The starting design is a 120-residue nanobody modelled against DNA polymerase-3 subunit alpha from Arachidicoccus rhizosphaerae, or possibly one domain of it. Every statement about binding here is inferred from predicted structures, and nothing was measured.

Target sequence: MTCLGYLVCIKHTATKKDQRRLHFGNFLDPEGAWLDTVHFPDSAANFPFRGRGFYAFTGIVMEDFGVLTVSVTFMEKVGIKTG

Starting nanobody: QVQLVESGGGLVQAGGSLRLSCAASGSIASMATIGWYRQAPGKQREVVATSFASGRIKYADSVKGRFTISRDNDKNTVDLQMNNLKPEDTADYYCRARGFPDPRTLESYWGQGTQVTVSS

Co-folded model of the target and the binder:
Amino acid sequence: MTCLGYLVCIKHTATKKDQRRLHFGNFLDPEGAWLDTVHFPDSAANFPFRGRGFYAFTGIVMEDFGVLTVSVTFMEKVGIKTG
Amino acid sequence: QVQLVESGGGLVQAGGSLRLSCAASGSIASMATIGWYRQAPGKQREVVATSFASGRIKYADSVKGRFTISRDNDKNTVDLQMNNLKPEDTADYYCRARGFPDPRTLESYWGQGTQVTVSS
Repeated sequence: MTCLGYLVCIKHTATKKDQRRLHFGNFLDPEGAWLDTVHFPDSAANFPFRGRGFYAFTGIVMEDFGVLTVSVTFMEKVGIKTG
Repeated sequence: QVQLVESGGGLVQAGGSLRLSCAASGSIASMATIGWYRQAPGKQREVVATSFASGRIKYADSVKGRFTISRDNDKNTVDLQMNNLKPEDTADYYCRARGFPDPRTLESYWGQGTQVTVSS
């Protein structure tokens, strides 16, 4: 599943498994709804956050109590269109 | 593996308060969600409150304004403060934790439950 969102903030925590840091992204989608993401250490290293702005991201979607969370496996910041 | 143990249930008069506690054997800070569910006799289990790793909290409409979920990462517990209790809140209350999808698995852990009875 590929999503587009505007990054609002980033949070961190350690995983229980190896105490490595998880990153969490809070995004707003094009309709203004919240999208939450989780980035495991390898994903965060391969696809780093690059400040506020629009990102396209892909991953595994989980729903709980009507709230979607995406475990991100690919992400890129989308640039301003030329032309 | 995460084990969850609930406590704090009991008998209380309508209008009263109870605080439920869920103690986890593993870190709750890395869980995608941790929350409370309840099941009244003869009914399906329903979500009461969910705390998301992102910091988001959501409540069932029937308990908004009366129940508050909170985490304590130092004690590795999640609590449910229940105020202004009503007879319809009578149920078994269960703690549930869900892990993030680690490449190929979704994990869900349930406690054994704690009984809450609200008398009129």

Numbering runs sequentially along each chain and follows no antibody scheme. The nanobody's CDR3 lays Phe100 against a largely hydrophobic patch formed by target Leu22, Phe24, Val38, Phe40 and Thr69, with its own Pro101 alongside on target Ile60 and Met62. Target Asp64 takes a salt bridge from binder Arg98 and a hydrogen bond from binder Thr33. In CDR2, Ser54 and Arg56 engage target Asp36, while binder Val47, Thr50 and Lys58 gather around target Phe65.

Each round mutates the best design so far, called the reference, and is judged against it.

Q: Does Ser27Arg impair the nanobody's binding to the target?

A: No; predicted binding is left intact. Ser27, in CDR1, has no steady contact, whereas the arginine forms a salt bridge with target Asp18. An exposed ion pair competes with water, which may be why it adds nothing. The starting design remains the reference.

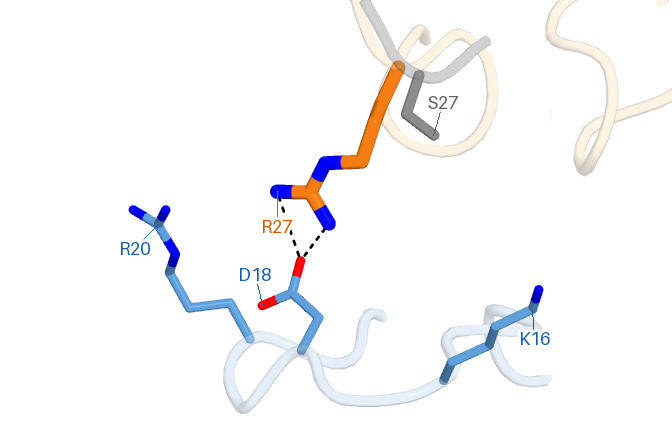
Ser27Arg near target Lys16, Asp18 and Arg20, with the old side chain gray, the new one orange and target residues blue. Throughout, dashed lines are the polar contacts of just the one model drawn; the text counts only contacts that most of the models share.

Q: After Phe100Arg, how well does the nanobody bind?

A: Less well than before, by prediction. The phenylalanine rests on the hydrophobic patch around target Val38 and Phe40, and with arginine in its place the nanobody finds no reliable pose. The new contacts are therefore unknown, but burying a charge among nonpolar side chains is a plausible cost. The mutation is dropped.

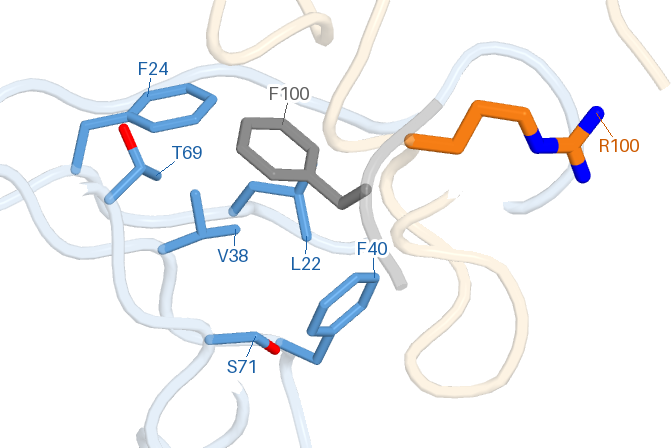
Phe100Arg with target Leu22, Phe24, Val38, Phe40, Thr69 and Ser71.

Q: What does Ser30Gly do to binding?

A: Nothing notable; computed binding holds steady. This CDR1 serine only grazes target Leu22, and glycine makes no lasting contact, so there seems little to lose. Ser30 stays.

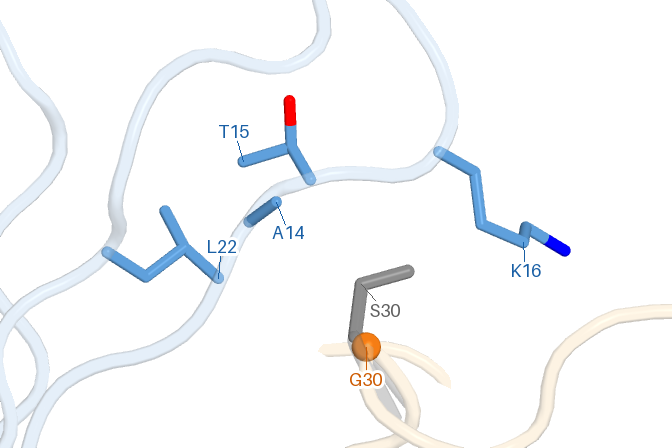
Ser30Gly beside target Ala14, Thr15, Lys16 and Leu22.

Q: Is the Phe100Tyr variant a stronger or weaker binder than the reference?

A: Neither; it is predicted to be about on par. The tyrosine keeps no steady hold on the hydrophobic patch, and binder Ala32 and Pro101 leave target Met62. Meanwhile, binder Pro103 settles on target Phe40 and binder Arg104 on target Ile60. CDR3 appears to trade one set of contacts for another, and the mutation is not kept.

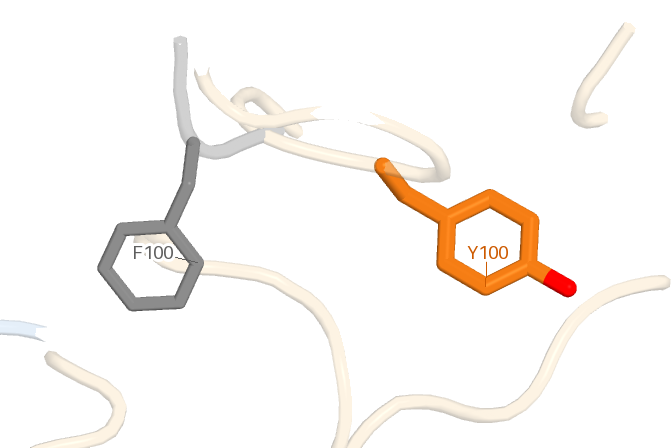
Phe100Tyr, with the old binder laid onto the new pose and no target residue close enough to be drawn.

Q: How does Arg98Asn rate as a change to binding?

A: Most likely neutral, according to the prediction. Asparagine still packs on target Met62 but gives up this CDR3 arginine's salt bridge to target Asp64 and its hydrogen bond to the backbone of target Glu63. Binder Pro101 also leaves Met62. Compensation may come from binder Tyr37, which now hydrogen-bonds to Asp64, and binder Phe100, which reaches target Met62 and Ser71. Arg98 is retained.

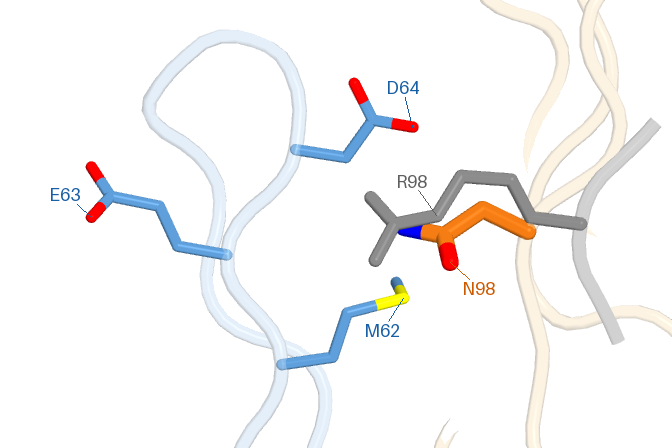
Arg98Asn with target Met62, Glu63 and Asp64.

Q: Do Thr33Trp and Arg56Val together reduce binding?

A: Yes, they are predicted to reduce it. Thr33 in CDR1 hydrogen-bonds to target Asp64, while Arg56 in CDR2 pairs with target Asp36 and lies against target Trp34 and Val67. The double mutant has no dependable pose. Tryptophan may be too bulky, and valine has neither arginine's charge nor its reach, but the blame cannot be divided. Both are discarded.

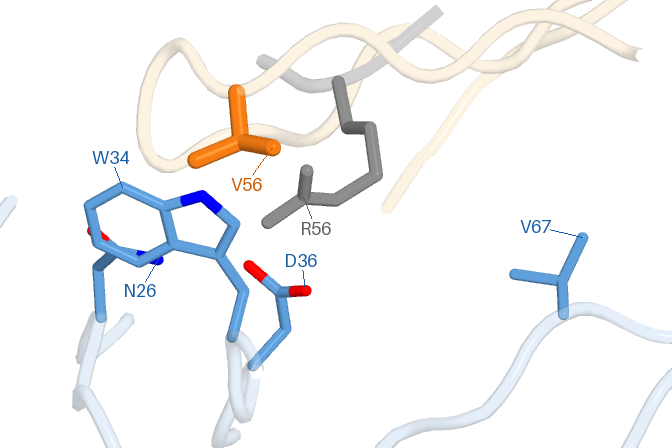
Arg56Val with target Asn26, Trp34, Asp36 and Val67.

Q: Does Tyr59Asn impair binding?

A: No; modelled binding is much the same. Old and new residues alike only brush target Phe65 from the end of CDR2, suggesting that the ring contributes little to the interface. The reference is unchanged.

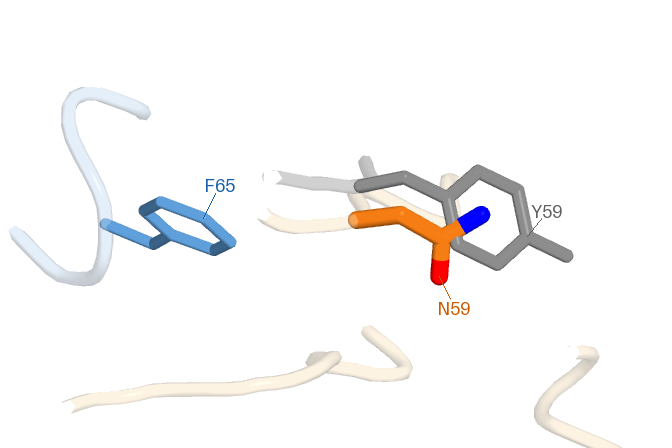
Tyr59Asn near target Phe65.

Q: After Ser54Thr, how well does the nanobody bind?

A: Better than before, by prediction. Threonine keeps the CDR2 serine's packing and hydrogen bond with target Asp36 and also packs on target Phe24. Its extra methyl group probably explains the gain, adding nonpolar contact without sacrificing the hydroxyl. This variant becomes the reference.

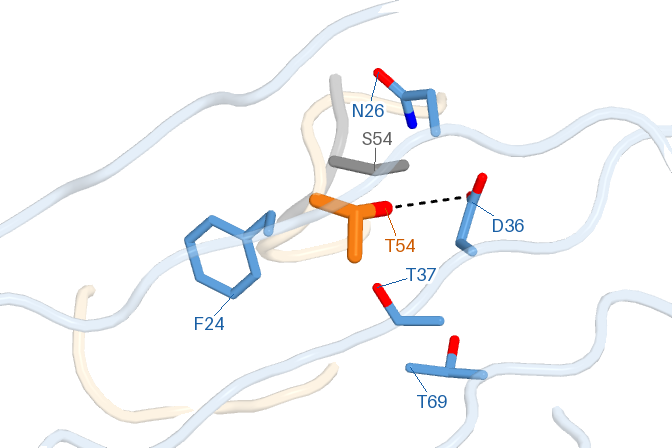
Ser54Thr with target Phe24, Asn26, Asp36, Thr37 and Thr69.

Q: What do Leu106Pro and Ser108Thr do to binding?

A: They strengthen predicted binding. Neither original CDR3 residue has a steady contact; afterwards the proline lightly touches target Ile60 and Met62, and the threonine still makes none. Elsewhere, binder Arg96 gains a salt bridge to target Asp64, while binder Arg98 stops packing on Asp64 and binder Phe100 leaves target Leu22. Proline restricts the backbone and may reshape the loop, though neither mutation can be credited alone. Both join the reference.

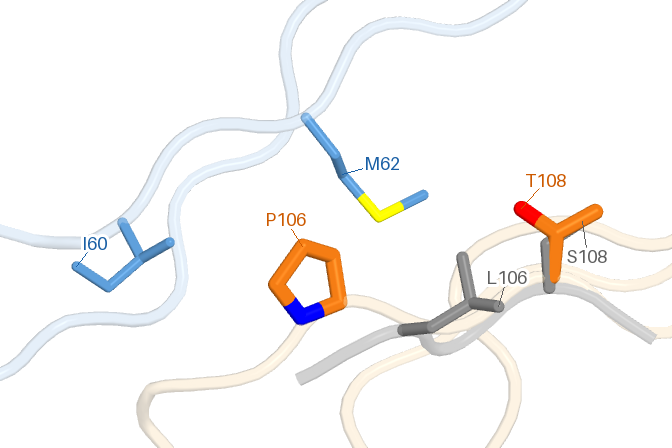
Leu106Pro and Ser108Thr near target Ile60 and Met62, with the old binder laid onto the new pose.

Q: Is the Pro101Lys variant a stronger or weaker binder than the reference?

A: Stronger, as computed. In the current reference, the backbone of Pro101 hydrogen-bonds to target Arg20, whereas the lysine only skims target Arg20 and Phe40. These contacts do not explain the gain. Removing the proline may let CDR3 settle differently, but that is conjecture. Lys101 is carried forward with Thr54, Pro106 and Thr108.

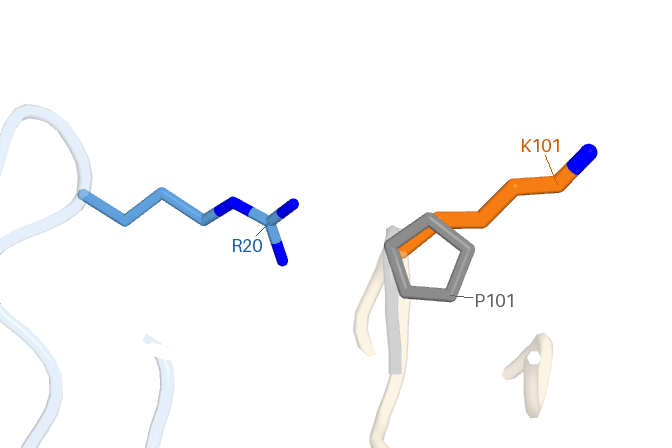
Pro101Lys beside target Arg20.

Q: How does Ser27Asp rate as a change to binding?

A: Neutral, most likely, in the model. The serine now just grazes target Lys17. Aspartate hydrogen-bonds to target Thr15 and packs on it and on target Asp18, but this brings two negative charges close together. The effects may cancel, or, since arginine also made no difference, the position may simply matter little. Ser27 stays.

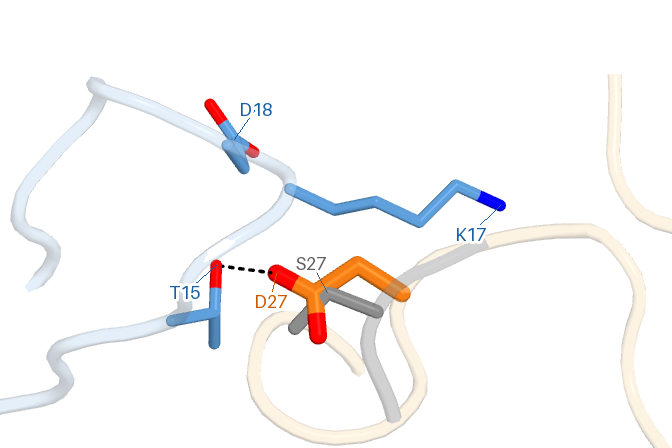
Ser27Asp with target Thr15, Lys17 and Asp18.

Q: Do Thr33Ile and Gly99Arg together reduce binding?

A: No, predicted binding holds. Isoleucine packs on target Asp64 without threonine's hydrogen bond, and at CDR3 position 99 arginine, like glycine, hardly meets target Met62. Binder Pro106 gains packing on Met62, while binder Thr50 leaves target Phe65 and binder Phe100 loses the backbone hydrogen bond it now makes to target Arg20. The Thr33 hydroxyl thus seems dispensable, at least in this pairing. Neither mutation is adopted.

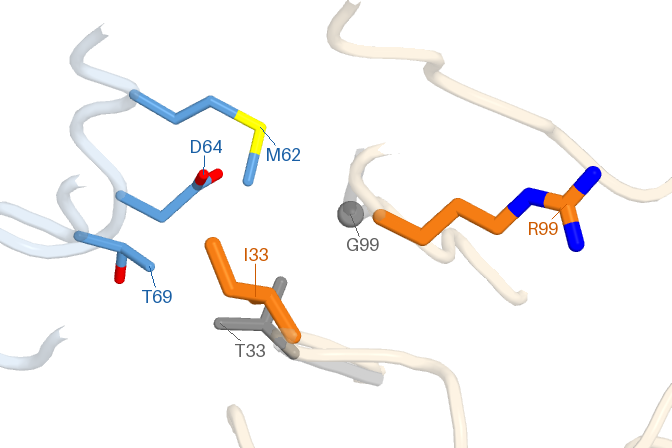
Thr33Ile and Gly99Arg with target Met62, Asp64 and Thr69.

Q: Do Ser30Glu and Tyr59Arg impair binding?

A: No; computed binding is left about where it was. Ser30 in this reference hydrogen-bonds to target Asp18. Glutamate instead packs on target Asp18 and Leu22, placing like charges side by side, while Arg59 remains as marginal to target Phe65 as the tyrosine. Binder Arg56 slips off target Val67, and binder Phe100 loses its bond to target Arg20. Exposure to water may soften the repulsion. The pair is set aside.

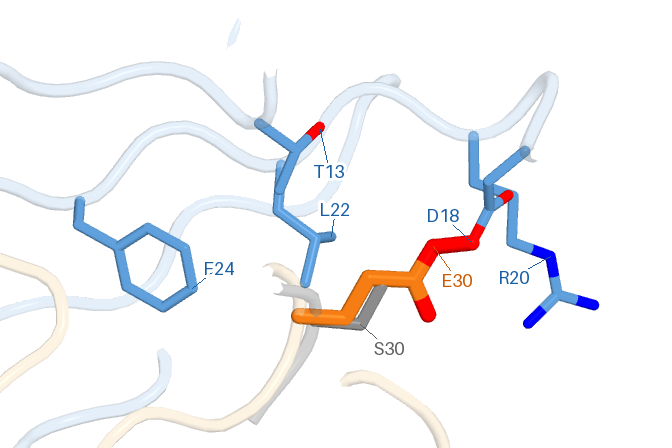
Ser30Glu with target Thr13, Asp18, Arg20, Leu22 and Phe24.

Q: After Ser30Ile, how well does the nanobody bind?

A: Probably about as well as before, going by the prediction. Isoleucine exchanges the hydrogen bond to target Asp18 for packing on target Arg20 and Leu22, and the bond from binder Phe100 to Arg20 again disappears. With glycine, glutamate and isoleucine all tolerated, position 30 looks undemanding. The serine is kept.

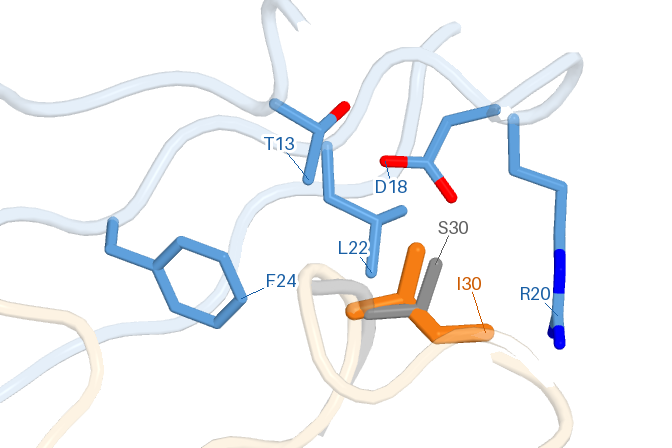
Ser30Ile with target Thr13, Asp18, Arg20, Leu22 and Phe24.

Q: What does Phe100Tyr do to binding in the current reference?

A: Nothing notable is predicted. Phe100 now packs on target Val38, Phe40, Ile60, Met62 and Ser71, with its backbone bonded to target Arg20. This time tyrosine preserves all of that and adds hydrogen bonds to the backbone of target Ile60, Met62 and Thr69, while binder Asn76 gains contact with target Lys17. The new bonds may only repay the cost of pulling a hydroxyl out of water. Phe100 remains.

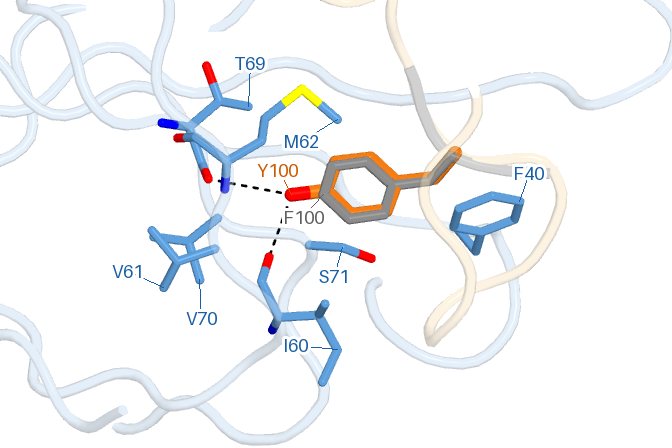
Phe100Tyr with target Phe40, Ile60, Met62, Thr69 and Ser71.

Q: Is the variant with Tyr59Gly and Phe100Leu a stronger or weaker binder than the reference?

A: Weaker, as modelled. Position 59 stays at the fringe of target Phe65. Leucine keeps most of the phenylalanine's contacts but no longer reaches target Ile60, although binder Pro106 gains packing on target Met62. A smaller side chain may fill the patch less well, and other substitutions at 59 were tolerated. Still, glycine could loosen the backbone, so the cause is not isolated. Both are dropped.

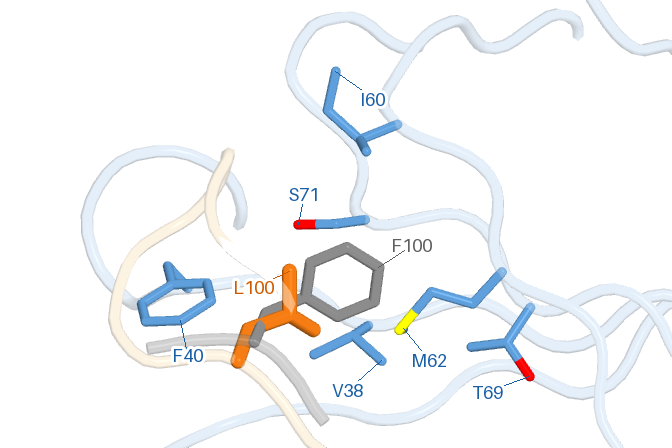
Phe100Leu with target Val38, Phe40, Ile60, Met62, Thr69 and Ser71.

Q: How do Met31Phe and Phe100Tyr together rate as a change to binding?

A: Most likely neutral, by prediction. In CDR1, phenylalanine touches target Phe24 as faintly as methionine does, so the ring finds no real packing. Tyr100 again keeps the patch and adds its hydrogen bonds to the target backbone, and binder Ser27 comes to rest on target Lys17. The outcome matches that of the tyrosine alone, and the reference stands.

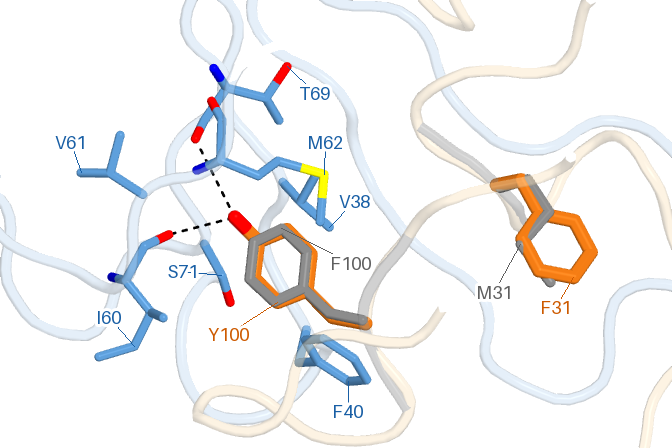
Phe100Tyr and Met31Phe, with target Val38, Phe40, Ile60, Met62, Thr69 and Ser71.

Q: Does Asp102Glu reduce binding?

A: No, binding is expected to hold. This CDR3 aspartate lightly contacts target Phe40 and Ser71, and glutamate only Phe40. The charge is unchanged and the longer side chain finds no new partner, which fits the even result. Asp102 stays.

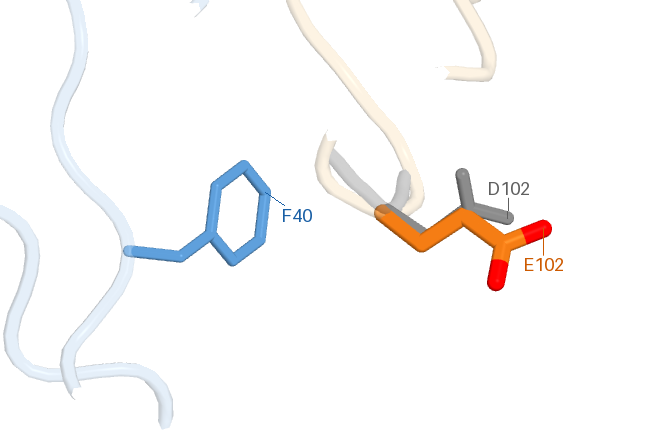
Asp102Glu beside target Phe40.

The best design overall carries Ser54Thr, Pro101Lys, Leu106Pro and Ser108Thr. It is predicted to bind far better than the start, though confidence in its interface is only moderate.

Final nanobody: QVQLVESGGGLVQAGGSLRLSCAASGSIASMATIGWYRQAPGKQREVVATSFATGRIKYADSVKGRFTISRDNDKNTVDLQMNNLKPEDTADYYCRARGFKDPRTPETYWGQGTQVTVSS

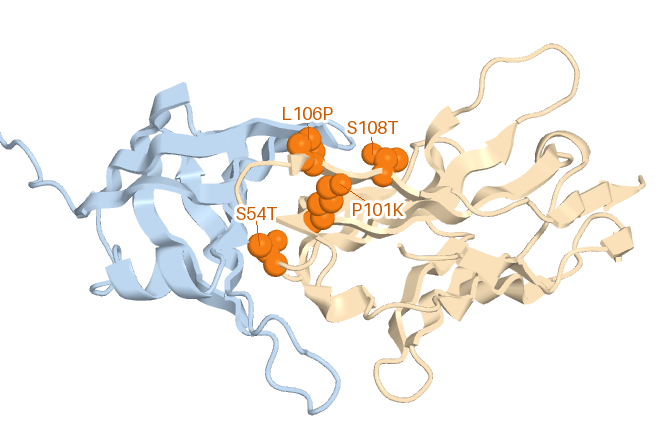
The whole final complex, with the target pale blue, the binder pale orange and side chains that differ from the start as orange spheres.

For this target, the predictions favor an aromatic residue at binder position 100, over target Val38, Phe40, Ile60 and Met62. Phenylalanine and tyrosine serve about equally, and binder Pro103 and Arg104 extend the packing on Phe40 and Ile60. They also favor lysine over proline at 101 and the pairing of Pro106 with Thr108, possibly through loop shape, since these residues make little direct contact.

In CDR2, threonine is preferred at 54, offering a hydroxyl to target Asp36 and nonpolar surface to target Phe24, while binder Arg56 supplies a countercharge for Asp36. Target Asp64 is met by binder Thr33, Arg96 and Arg98, though variants lacking Thr33 or Arg98 hold level. Binder Val47, Thr50, Phe52 and Lys58 complete the grip on the target loop around Phe65, but were never varied.

The changes to avoid are arginine at 100, Trp33 combined with Val56, and Leu100 combined with Gly59. Extra contacts from binder positions 27 and 30, at the rim of the interface, bring no predicted gain.